The target is a CBS domain-containing protein from an unclassified member of Candidatus Omnitrophota. The site spans several strands, adjoining loops and flanking helices, and mixes acidic residues with patches of hydrophobic side chains.

Target sequence: MVKIKEIMTRNVITVKPDTSVEVIIKILTVRKLTGIPVVDDDNTLLGIVSEKDLLGLLFKHEKLENMKAADYMTRDVESFDIEDSLEHVCTFLLDQAFRRVTVVSEGKLMGIISRTDIIAYIYREYVKKKS

Starting sequence of the 76-residue minibinder: KPLSPEAQRELFAKERRRRDLRRGLFQLKMAIKAAGGGARAEELIRQYNRLKAEFDRFLAEVAAFQRANGIPPPHW

Predicted structure:
């Protein structure tokens, strides 16, 4: 059975808890991301700052450079272990409103797996069968 | 707002337990499918139902913890 570590995205753009919201918005906008993991110096996953977390900024007057990731991140994160099976993650994504989940090992961020990662894998396996 | 060290540790523990319970439910689901029926499948279904009840109670505890600490549920 295929493990998610074999198909997950490993080079994840992350920020630190003290990273300003200004920097985070630039990253989300320039890189066309809908969210960014927040990790500490030991790569421990602390949370995610998503577009949803930042929508309330429309009603704030504080300078963005004074707002920090730690103050706006969603701290409760749905994650999978690096040794979990692809079938498990796929079942979860079918049953839940998530488009992607983080992948961890002992609390450390190892990657992200998305519906797109899974679809890419399915296509690669289909092509192999036809060849 | 920052979490106390105690609340942070509790959050990490709850995240780990949710992940472990979710894995257990998935493993039982696959075992039920592989059994195909009969007495073995019926025993596995009973185990699944017990674990599912435990998981649902735990999710309620997580929700209460989230509200008490101002932590939104996961999304993304």
């Amino acid at each position: 059975m295929v493990k998610i570590k074999e198909i997950m995205t490993r080079n994840v753009i992350t920020v630190k808890p003290d990273t300003s919201v200004e920097v985070i918005i630039k990253i989300l906008t320039v890189r066309k991301l809908t969210g960014i993991p927040v990790v500490d110096d030991d790569n421990t996953l602390l949370g995610i700052v998503s577009e949803k977390d930042l929508l309330g900024l429309l009603f704030k007057h504080e300078k963005l450079e004074n707002m920090k990731a730690a103050d706006y991140m969603t701290r409760d994160v749905e994650s999978f272990d690096i040794e979990d099976s692809l079938e498990h993650v796929c079942t979860f994504l079918l049953d839940q409103a998530f488009r992607r989940v983080t992948v961890v090992s002992e609390g450390k961020l190892m990657g992200i797996i998305s519906r797109t990662d899974i679809i890419a894998y399915i296509y690669r396996e289909y092509v192999k069968k036809k060849s | 707002k920052p979490l106390s060290p105690e609340a942070q540790r509790e959050l990490f523990a709850k995240e780990r337990r949710r992940r472990d319970l979710r894995r257990g439910l998935f493993q039982l689901k696959m075992a039920i499918k592989a059994a195909g029926g009969g007495a073995r499948a019926e025993e596995l279904i009973r185990q699944y139902n017990r674990l599912k009840a435990e998981f649902d109670r735990f999710l309620a505890e997580v929700a209460a913890f989230q509200r008490a600490n101002g932590i939104p549920p996961p999304h993304w």

The binder meets the target mainly through its first helix and its C-terminal loop. Each candidate is made from, and compared with, the parent sequence, meaning the best design so far. All structures and outcomes described here are computed predictions, untested by experiment.

Candidate 1 changes isoleucine 71 to histidine and histidine 75 to glutamine, and ranks far lower. In the parent sequence, Ile71 rests against target Asp76, while His75 contacts target Lys52 and hydrogen-bonds to Asp53 and Thr74. Glutamine may not reproduce the fit of the ring, but the candidate has no reliable modelled placement, and neither replacement can be singled out.

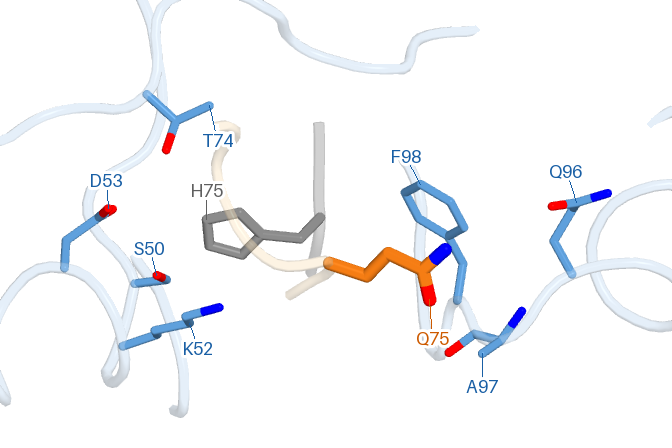
Histidine 75 to glutamine, with the old side chain in gray, the new one in orange, and target residues including Lys52, Asp53 and Thr74 in blue. In every panel, a dashed line is a polar contact in that particular model; the text counts only contacts that most of the models share.

Candidate 2 changes arginine 22 to phenylalanine and isoleucine 71 to leucine, and predicted binding is greatly reduced. Binder Arg22 forms a salt bridge with target Glu78, hydrogen-bonds to the Ser79 backbone and lies against Phe80 and Phe92. Phenylalanine could supply only the nonpolar part of this, and leucine reshapes the contact with target Asp76. The new arrangement is uncertain.

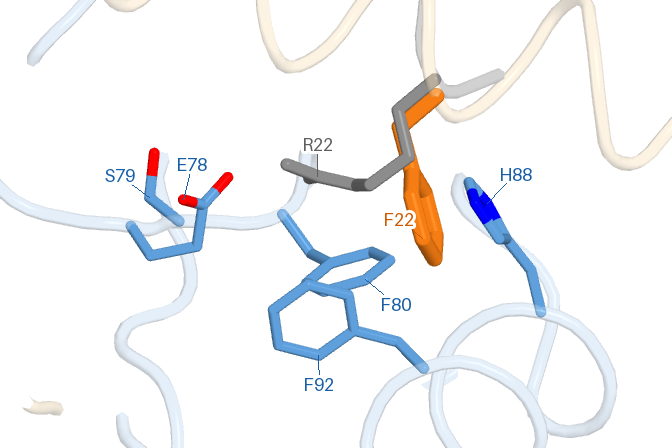
Arginine 22 to phenylalanine, overlaid on the parent pose, with target Glu78, Ser79, Phe80 and Phe92.

With arginine 19 to proline and arginine 22 to glutamine, candidate 3 is predicted to bind much worse. Binder Arg19 normally hydrogen-bonds to target Ser79 and touches Phe80. Proline probably distorts the first helix, and glutamine lacks the charge to pair with target Glu78, although the modelled complex is too uncertain to confirm either effect.

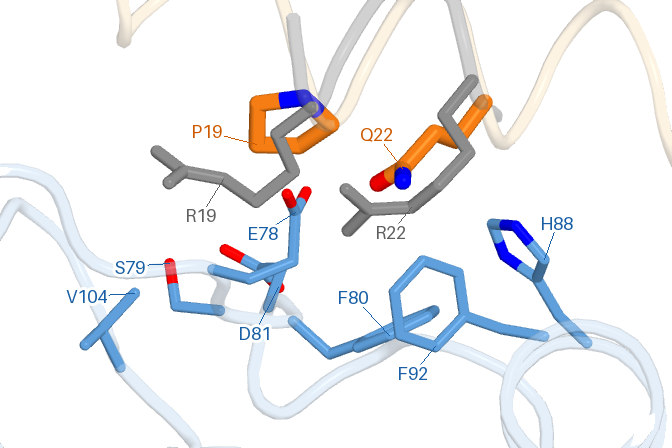
Arginine 19 to proline and arginine 22 to glutamine, overlaid on the parent pose, with target Glu78, Ser79 and Phe80.

Candidate 4 carries leucine 11 to alanine and histidine 75 to serine, and its predicted affinity is far lower. Both side chains become smaller. Alanine may fall short of target Arg75 and Asp76, which binder Leu11 covers, and serine may not reach target Asp53 and Thr74. The model does not settle on a binding position.

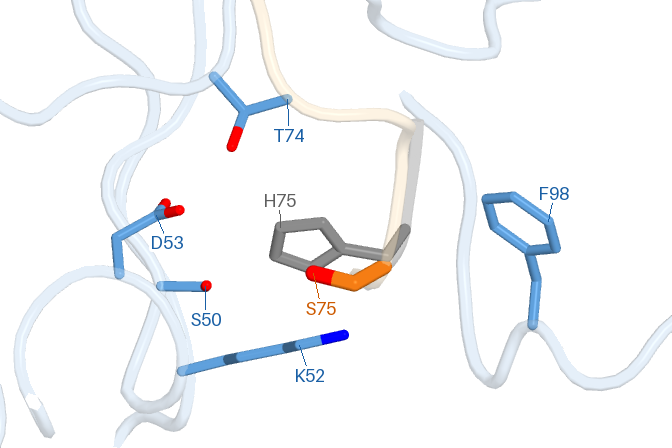
Histidine 75 to serine, beside target Lys52, Asp53 and Thr74.

Leucine 3 to glutamate and glutamate 15 to aspartate make candidate 5 less likely to bind, by the model. Binder Leu3 leans on target Arg75, and binder Glu15 hydrogen-bonds to the target Val77 backbone while lying close to the like charge of Asp76. Aspartate keeps that charge with less reach, and glutamate removes a hydrophobic side chain. The resulting contacts cannot be assigned reliably.

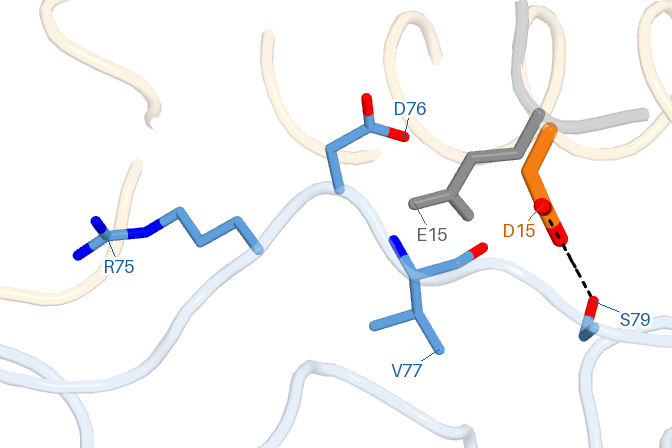
Glutamate 15 to aspartate, near target Arg75, Asp76 and Val77.

Candidate 6, leucine 11 to histidine with proline 73 to glutamate, ranks far lower. Binder Pro73 only grazes target Thr74, whereas binder Leu11 sits against target Arg75 and Asp76. A polar ring may fit there less well than leucine, but no dependable structure is available to show it.

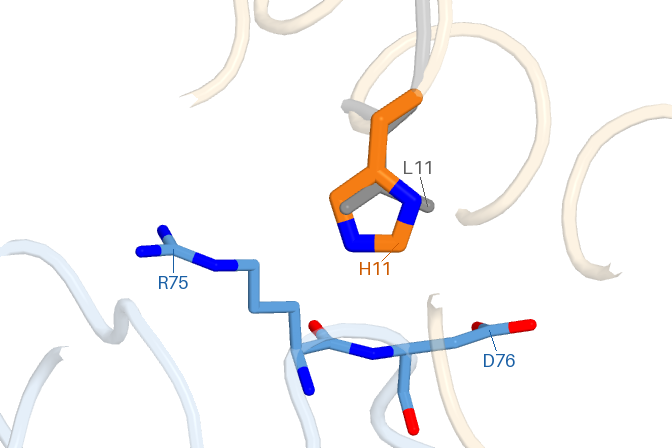
Leucine 11 to histidine, superimposed on the parent pose, with target Arg75 and Asp76.

Candidate 7 combines glutamate 15 to histidine with arginine 22 to methionine and is predicted to bind worse. Histidine removes a negative charge near target Asp76, but methionine cannot make arginine's polar contacts with target Glu78 and Ser79. That loss may outweigh any relief of repulsion, though the binder's placement is unresolved.

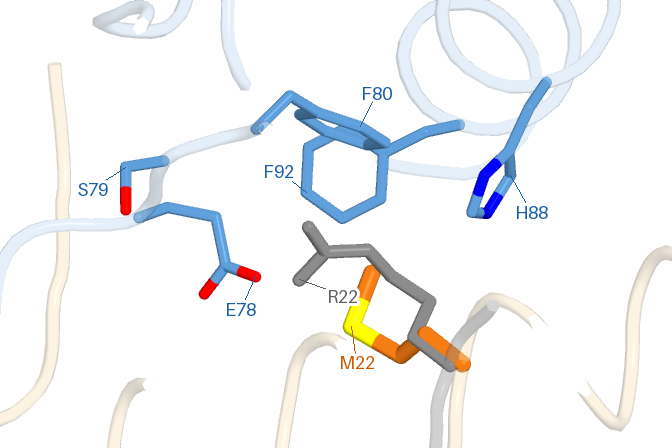
Arginine 22 to methionine, among target Glu78, Ser79, Phe80 and Phe92.

For candidate 8, arginine 19 to glutamate and proline 73 to alanine, predicted affinity is much lower. The first replacement reverses the charge of a residue that contacts target Ser79 and Phe80, in a stretch flanked by Glu78 and Asp81. Repulsion is plausible, and alanine may also loosen the binder's loop. The model gives no trustworthy pose against which to check these ideas.

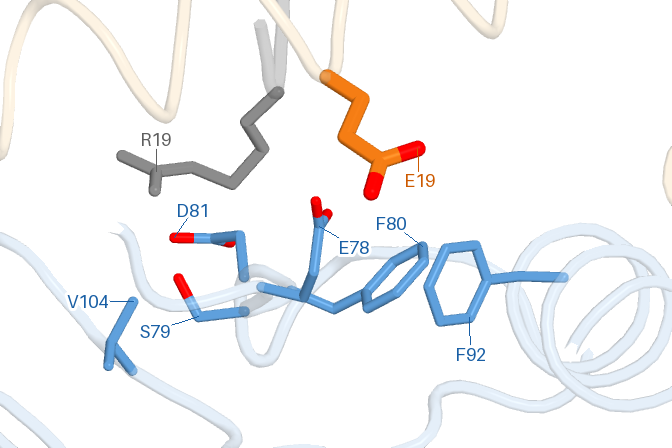
Arginine 19 to glutamate, with target Glu78, Ser79, Phe80 and Asp81.

Candidate 9 changes phenylalanine 26 to histidine and histidine 75 to isoleucine, and predicted binding is reduced. Binder Phe26 lies on a target helix at Glu87, His88 and Thr91, where histidine would offer a smaller, more polar face. The isoleucine side chain cannot hydrogen-bond to target Asp53 or Thr74. Either could contribute, and how this candidate docks is unclear.

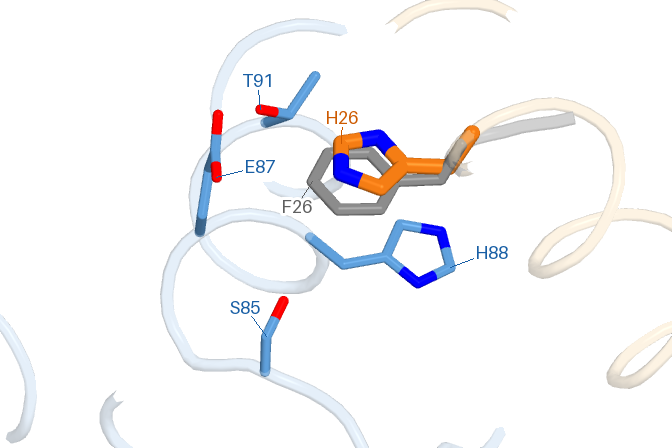
Phenylalanine 26 to histidine, beside target Glu87, His88 and Thr91.

With phenylalanine 12 to isoleucine and arginine 22 to methionine, candidate 10 is far less likely to bind, by the model. It gives up the ring that touches target Thr44 and the charge that pairs with target Glu78. Its pose is poorly defined, but the outcome agrees with the earlier candidates lacking binder Arg22.

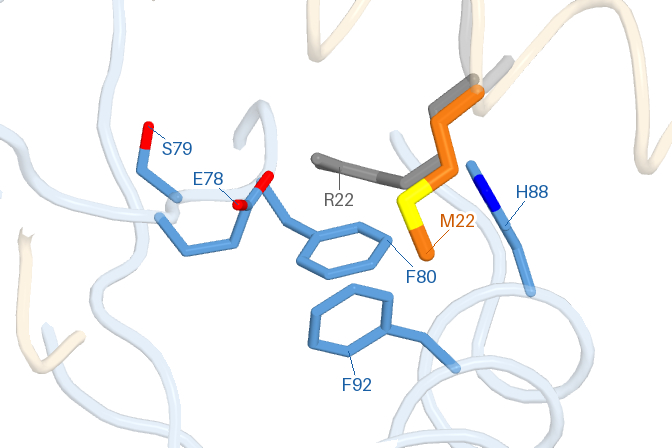
Arginine 22 to methionine, superimposed on the parent pose, with target Glu78, Phe80 and Phe92.

Candidate 11 changes leucine 3 to isoleucine and proline 72 to arginine, and predicted binding is improved. Binder Ile3 keeps the contact with target Arg75. Where binder Pro72 only brushes the surface, Arg72 forms a salt bridge with target Asp53 and hydrogen-bonds to Thr74 and the backbone of Tyr72 and Met73. Binder Trp76 also gains a hydrogen bond to target Thr34 and contact with Pro37. The long, charged hydrogen-bond donor seems well suited here, although its effect is not isolated. Both replacements enter the parent sequence.

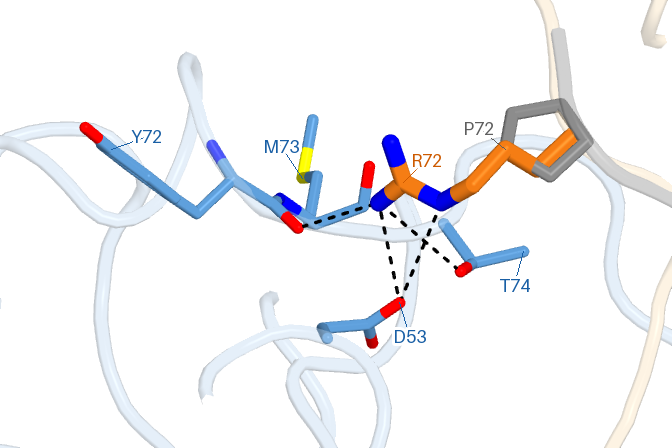
Proline 72 to arginine, with target Asp53, Tyr72, Met73 and Thr74.

Candidate 12, glutamine 66 to arginine with tryptophan 76 to phenylalanine, ranks higher. In the binder's second helix, Arg66 turns a hydrogen bond with target Asp76 into a salt bridge. Binder Phe76 retains contact with target Gly35, Ile48, Arg100 and Ile112 and the backbone hydrogen bond to Arg99, while exchanging Thr34 and Pro37 for Val101 and Thr102. Binder Gln8 gains a hydrogen bond to target Arg75. Charge pairing and the fit of the smaller ring may each help, and both replacements are kept.

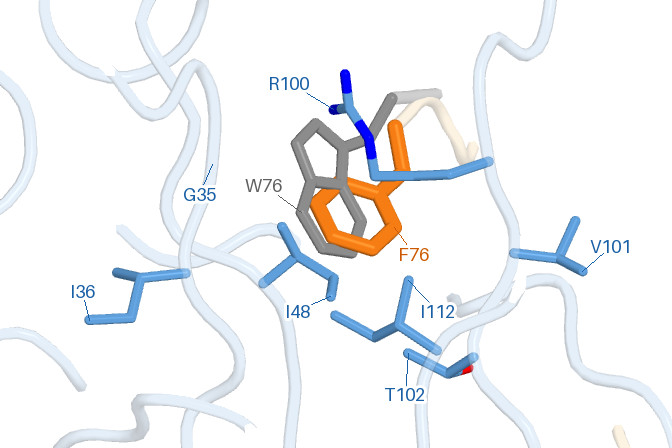
Tryptophan 76 to phenylalanine, among target Gly35, Ile48, Arg100, Thr102 and Ile112.

Arginine 18 to glycine and phenylalanine 76 to leucine give candidate 13 a far lower predicted affinity. Binder Arg18 makes salt bridges with target Asp76 and Glu78 and a hydrogen bond to the Val77 backbone. Glycine can make none of these side-chain contacts and may destabilize the helix, while leucine may underfill the space beside target Ile48. The binder is no longer placed with confidence.

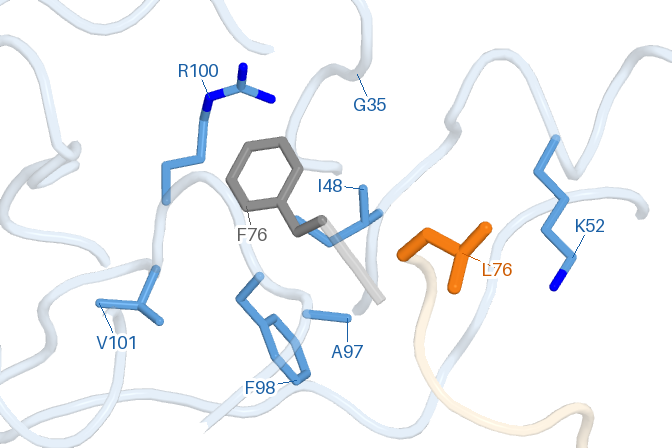
Phenylalanine 76 to leucine, overlaid on the parent pose, with target Gly35, Ile48 and Arg100.

Candidate 14 carries glutamate 15 to glutamine and isoleucine 71 to valine, and is predicted to bind better. Binder Gln15 hydrogen-bonds to the backbone of target Arg75 instead of Val77, and binder Val71 touches target Arg75 as well as Asp76. Glutamine plausibly relieves repulsion from Asp76, which aspartate would not; the earlier histidine is hard to judge because it accompanies the loss of binder Arg22. This candidate becomes the parent sequence.

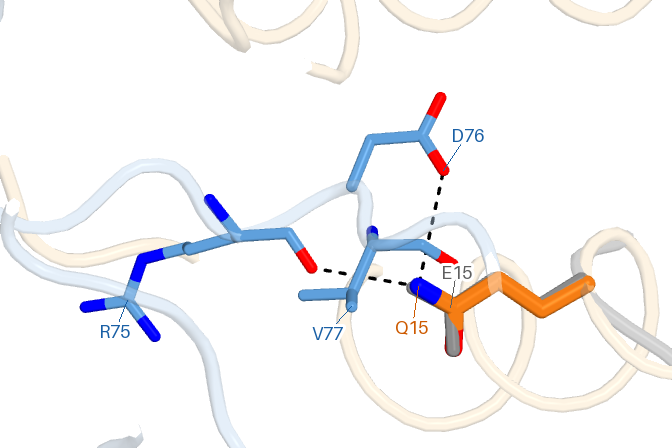
Glutamate 15 to glutamine, near target Arg75, Asp76 and Val77.

Candidate 15 changes phenylalanine 12 to leucine and phenylalanine 26 to tyrosine, leaving predicted binding essentially unchanged. Binder Tyr26 stays against target Glu87 and His88 and adds a hydrogen bond to Glu87, but binder Leu12 only skims target Thr44, Leu45 and Leu46. Binder Arg19 gains contact with target Val104, while binder His75 loses its hydrogen bond to target Thr74. These small shifts may cancel, and neither replacement is kept.

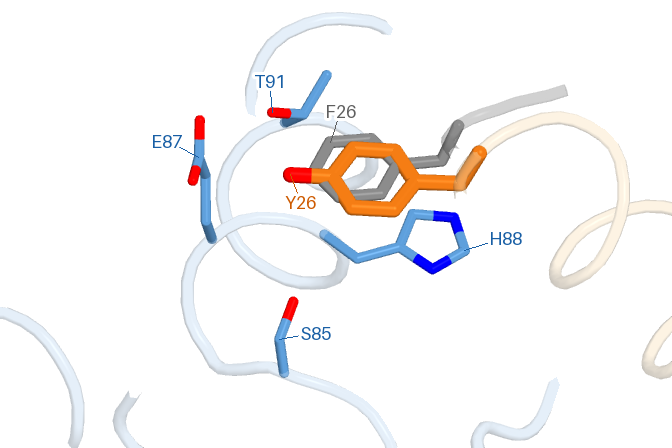
Phenylalanine 26 to tyrosine, beside target Glu87, His88 and Thr91.

With arginine 22 to tyrosine and histidine 75 to tyrosine, candidate 16 ranks far lower. Binder Tyr22 nestles against target Phe80, His88 and Phe92 but lacks the bonds to Glu78 and Ser79. Binder Tyr75 touches target Lys52 in place of histidine's hydrogen bonds to Ser50 and Thr74, and binder Arg72 also loses its bond to Thr74. Aromatic packing apparently does not compensate for these polar contacts.

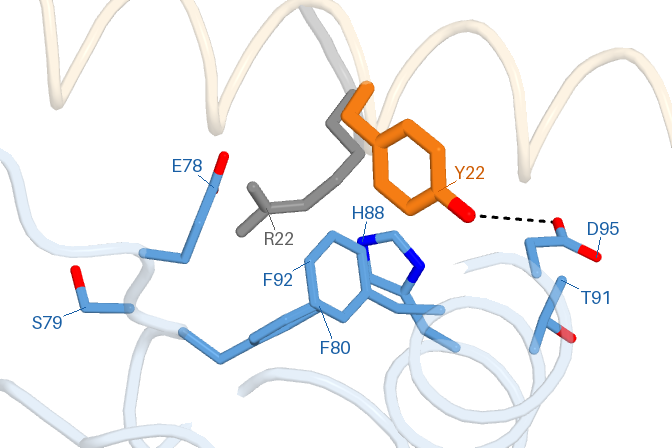
Arginine 22 to tyrosine, among target Glu78, Phe80, His88 and Phe92.

Candidate 17 combines leucine 11 to arginine with arginine 19 to tyrosine, and predicted binding is sharply reduced. Binder Arg11 hydrogen-bonds to the target Arg75 backbone but leaves Asp76, and binder Tyr19 keeps target Phe80 while hydrogen-bonding to Asp84. Binder Lys1, Gln8 and Phe12 lose contacts with target Asp71, Arg75 and Thr44, respectively. The new bonds may thus come at the cost of unseating the binder's N-terminal region.

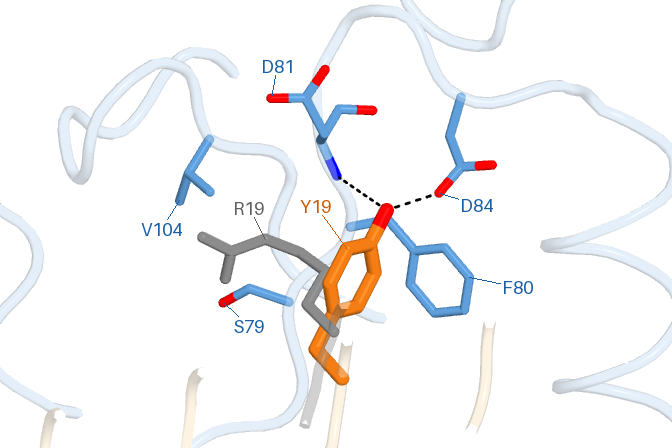
Arginine 19 to tyrosine, with target Phe80, Asp84 and Val104.

Candidate 18, phenylalanine 12 to isoleucine with proline 73 to glutamate, ranks about the same and is not adopted. Binder Ile12 has only marginal contact with target Thr44, and binder Glu73, like proline, hardly meets target Thr74 and Asp76. This tolerance points to the replacements of binder Leu11 and Arg22 as the likelier costs in candidates 6 and 10, although those derive from an earlier parent sequence.

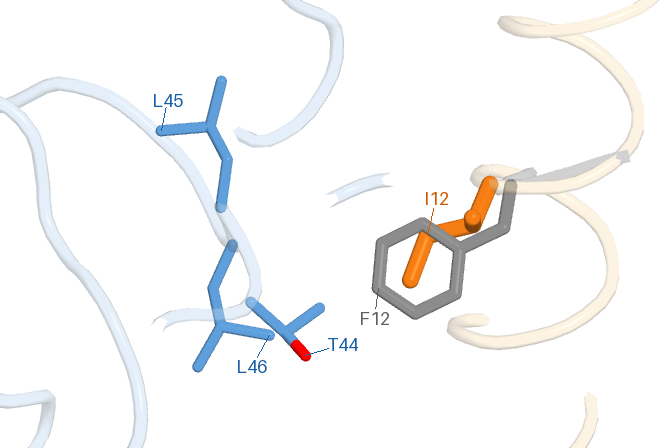
Phenylalanine 12 to isoleucine, near target Thr44, Leu45 and Leu46.

The best design overall is candidate 14, which ranks far higher than the starting sequence and has a confidently predicted interface. It carries leucine 3 to isoleucine, glutamate 15 to glutamine, glutamine 66 to arginine, isoleucine 71 to valine, proline 72 to arginine and tryptophan 76 to phenylalanine.

Final sequence: KPISPEAQRELFAKQRRRRDLRRGLFQLKMAIKAAGGGARAEELIRQYNRLKAEFDRFLAEVAAFRRANGVRPPHF

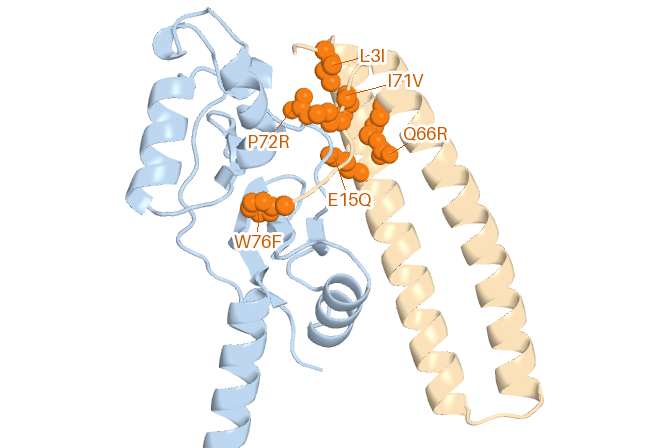
The whole final complex, with the target in pale blue, the binder in pale orange and side chains that differ from the start as orange spheres.

The predictions favor a binder that meets this target's acidic residues with arginine. Binder Arg18 and Arg66 pair with target Asp76, binder Arg18 and Arg22 with target Glu78, binder Arg23 with target Asp84, and binder Arg72 with target Asp53. At positions 18, 22 and 72, arginine also donates hydrogen bonds to the target backbone. Around these, the favored binder has aliphatic side chains at 3, 11 and 71 against the target loop bearing Arg75, a neutral amide at 15, arginine at 19 and histidine at 75. Aromatic rings suit position 26, on the target helix, and position 76, against the target strands. Binder positions 12 and 73 appear more tolerant.

The predictions disfavor acidic side chains at binder positions 15 and 19, proline or glycine within the first helix, the loss of Leu11, and exchanging the polar contacts of Arg22 or His75 for packing alone. Because every candidate carries a pair of replacements, these preferences at individual positions remain inferences.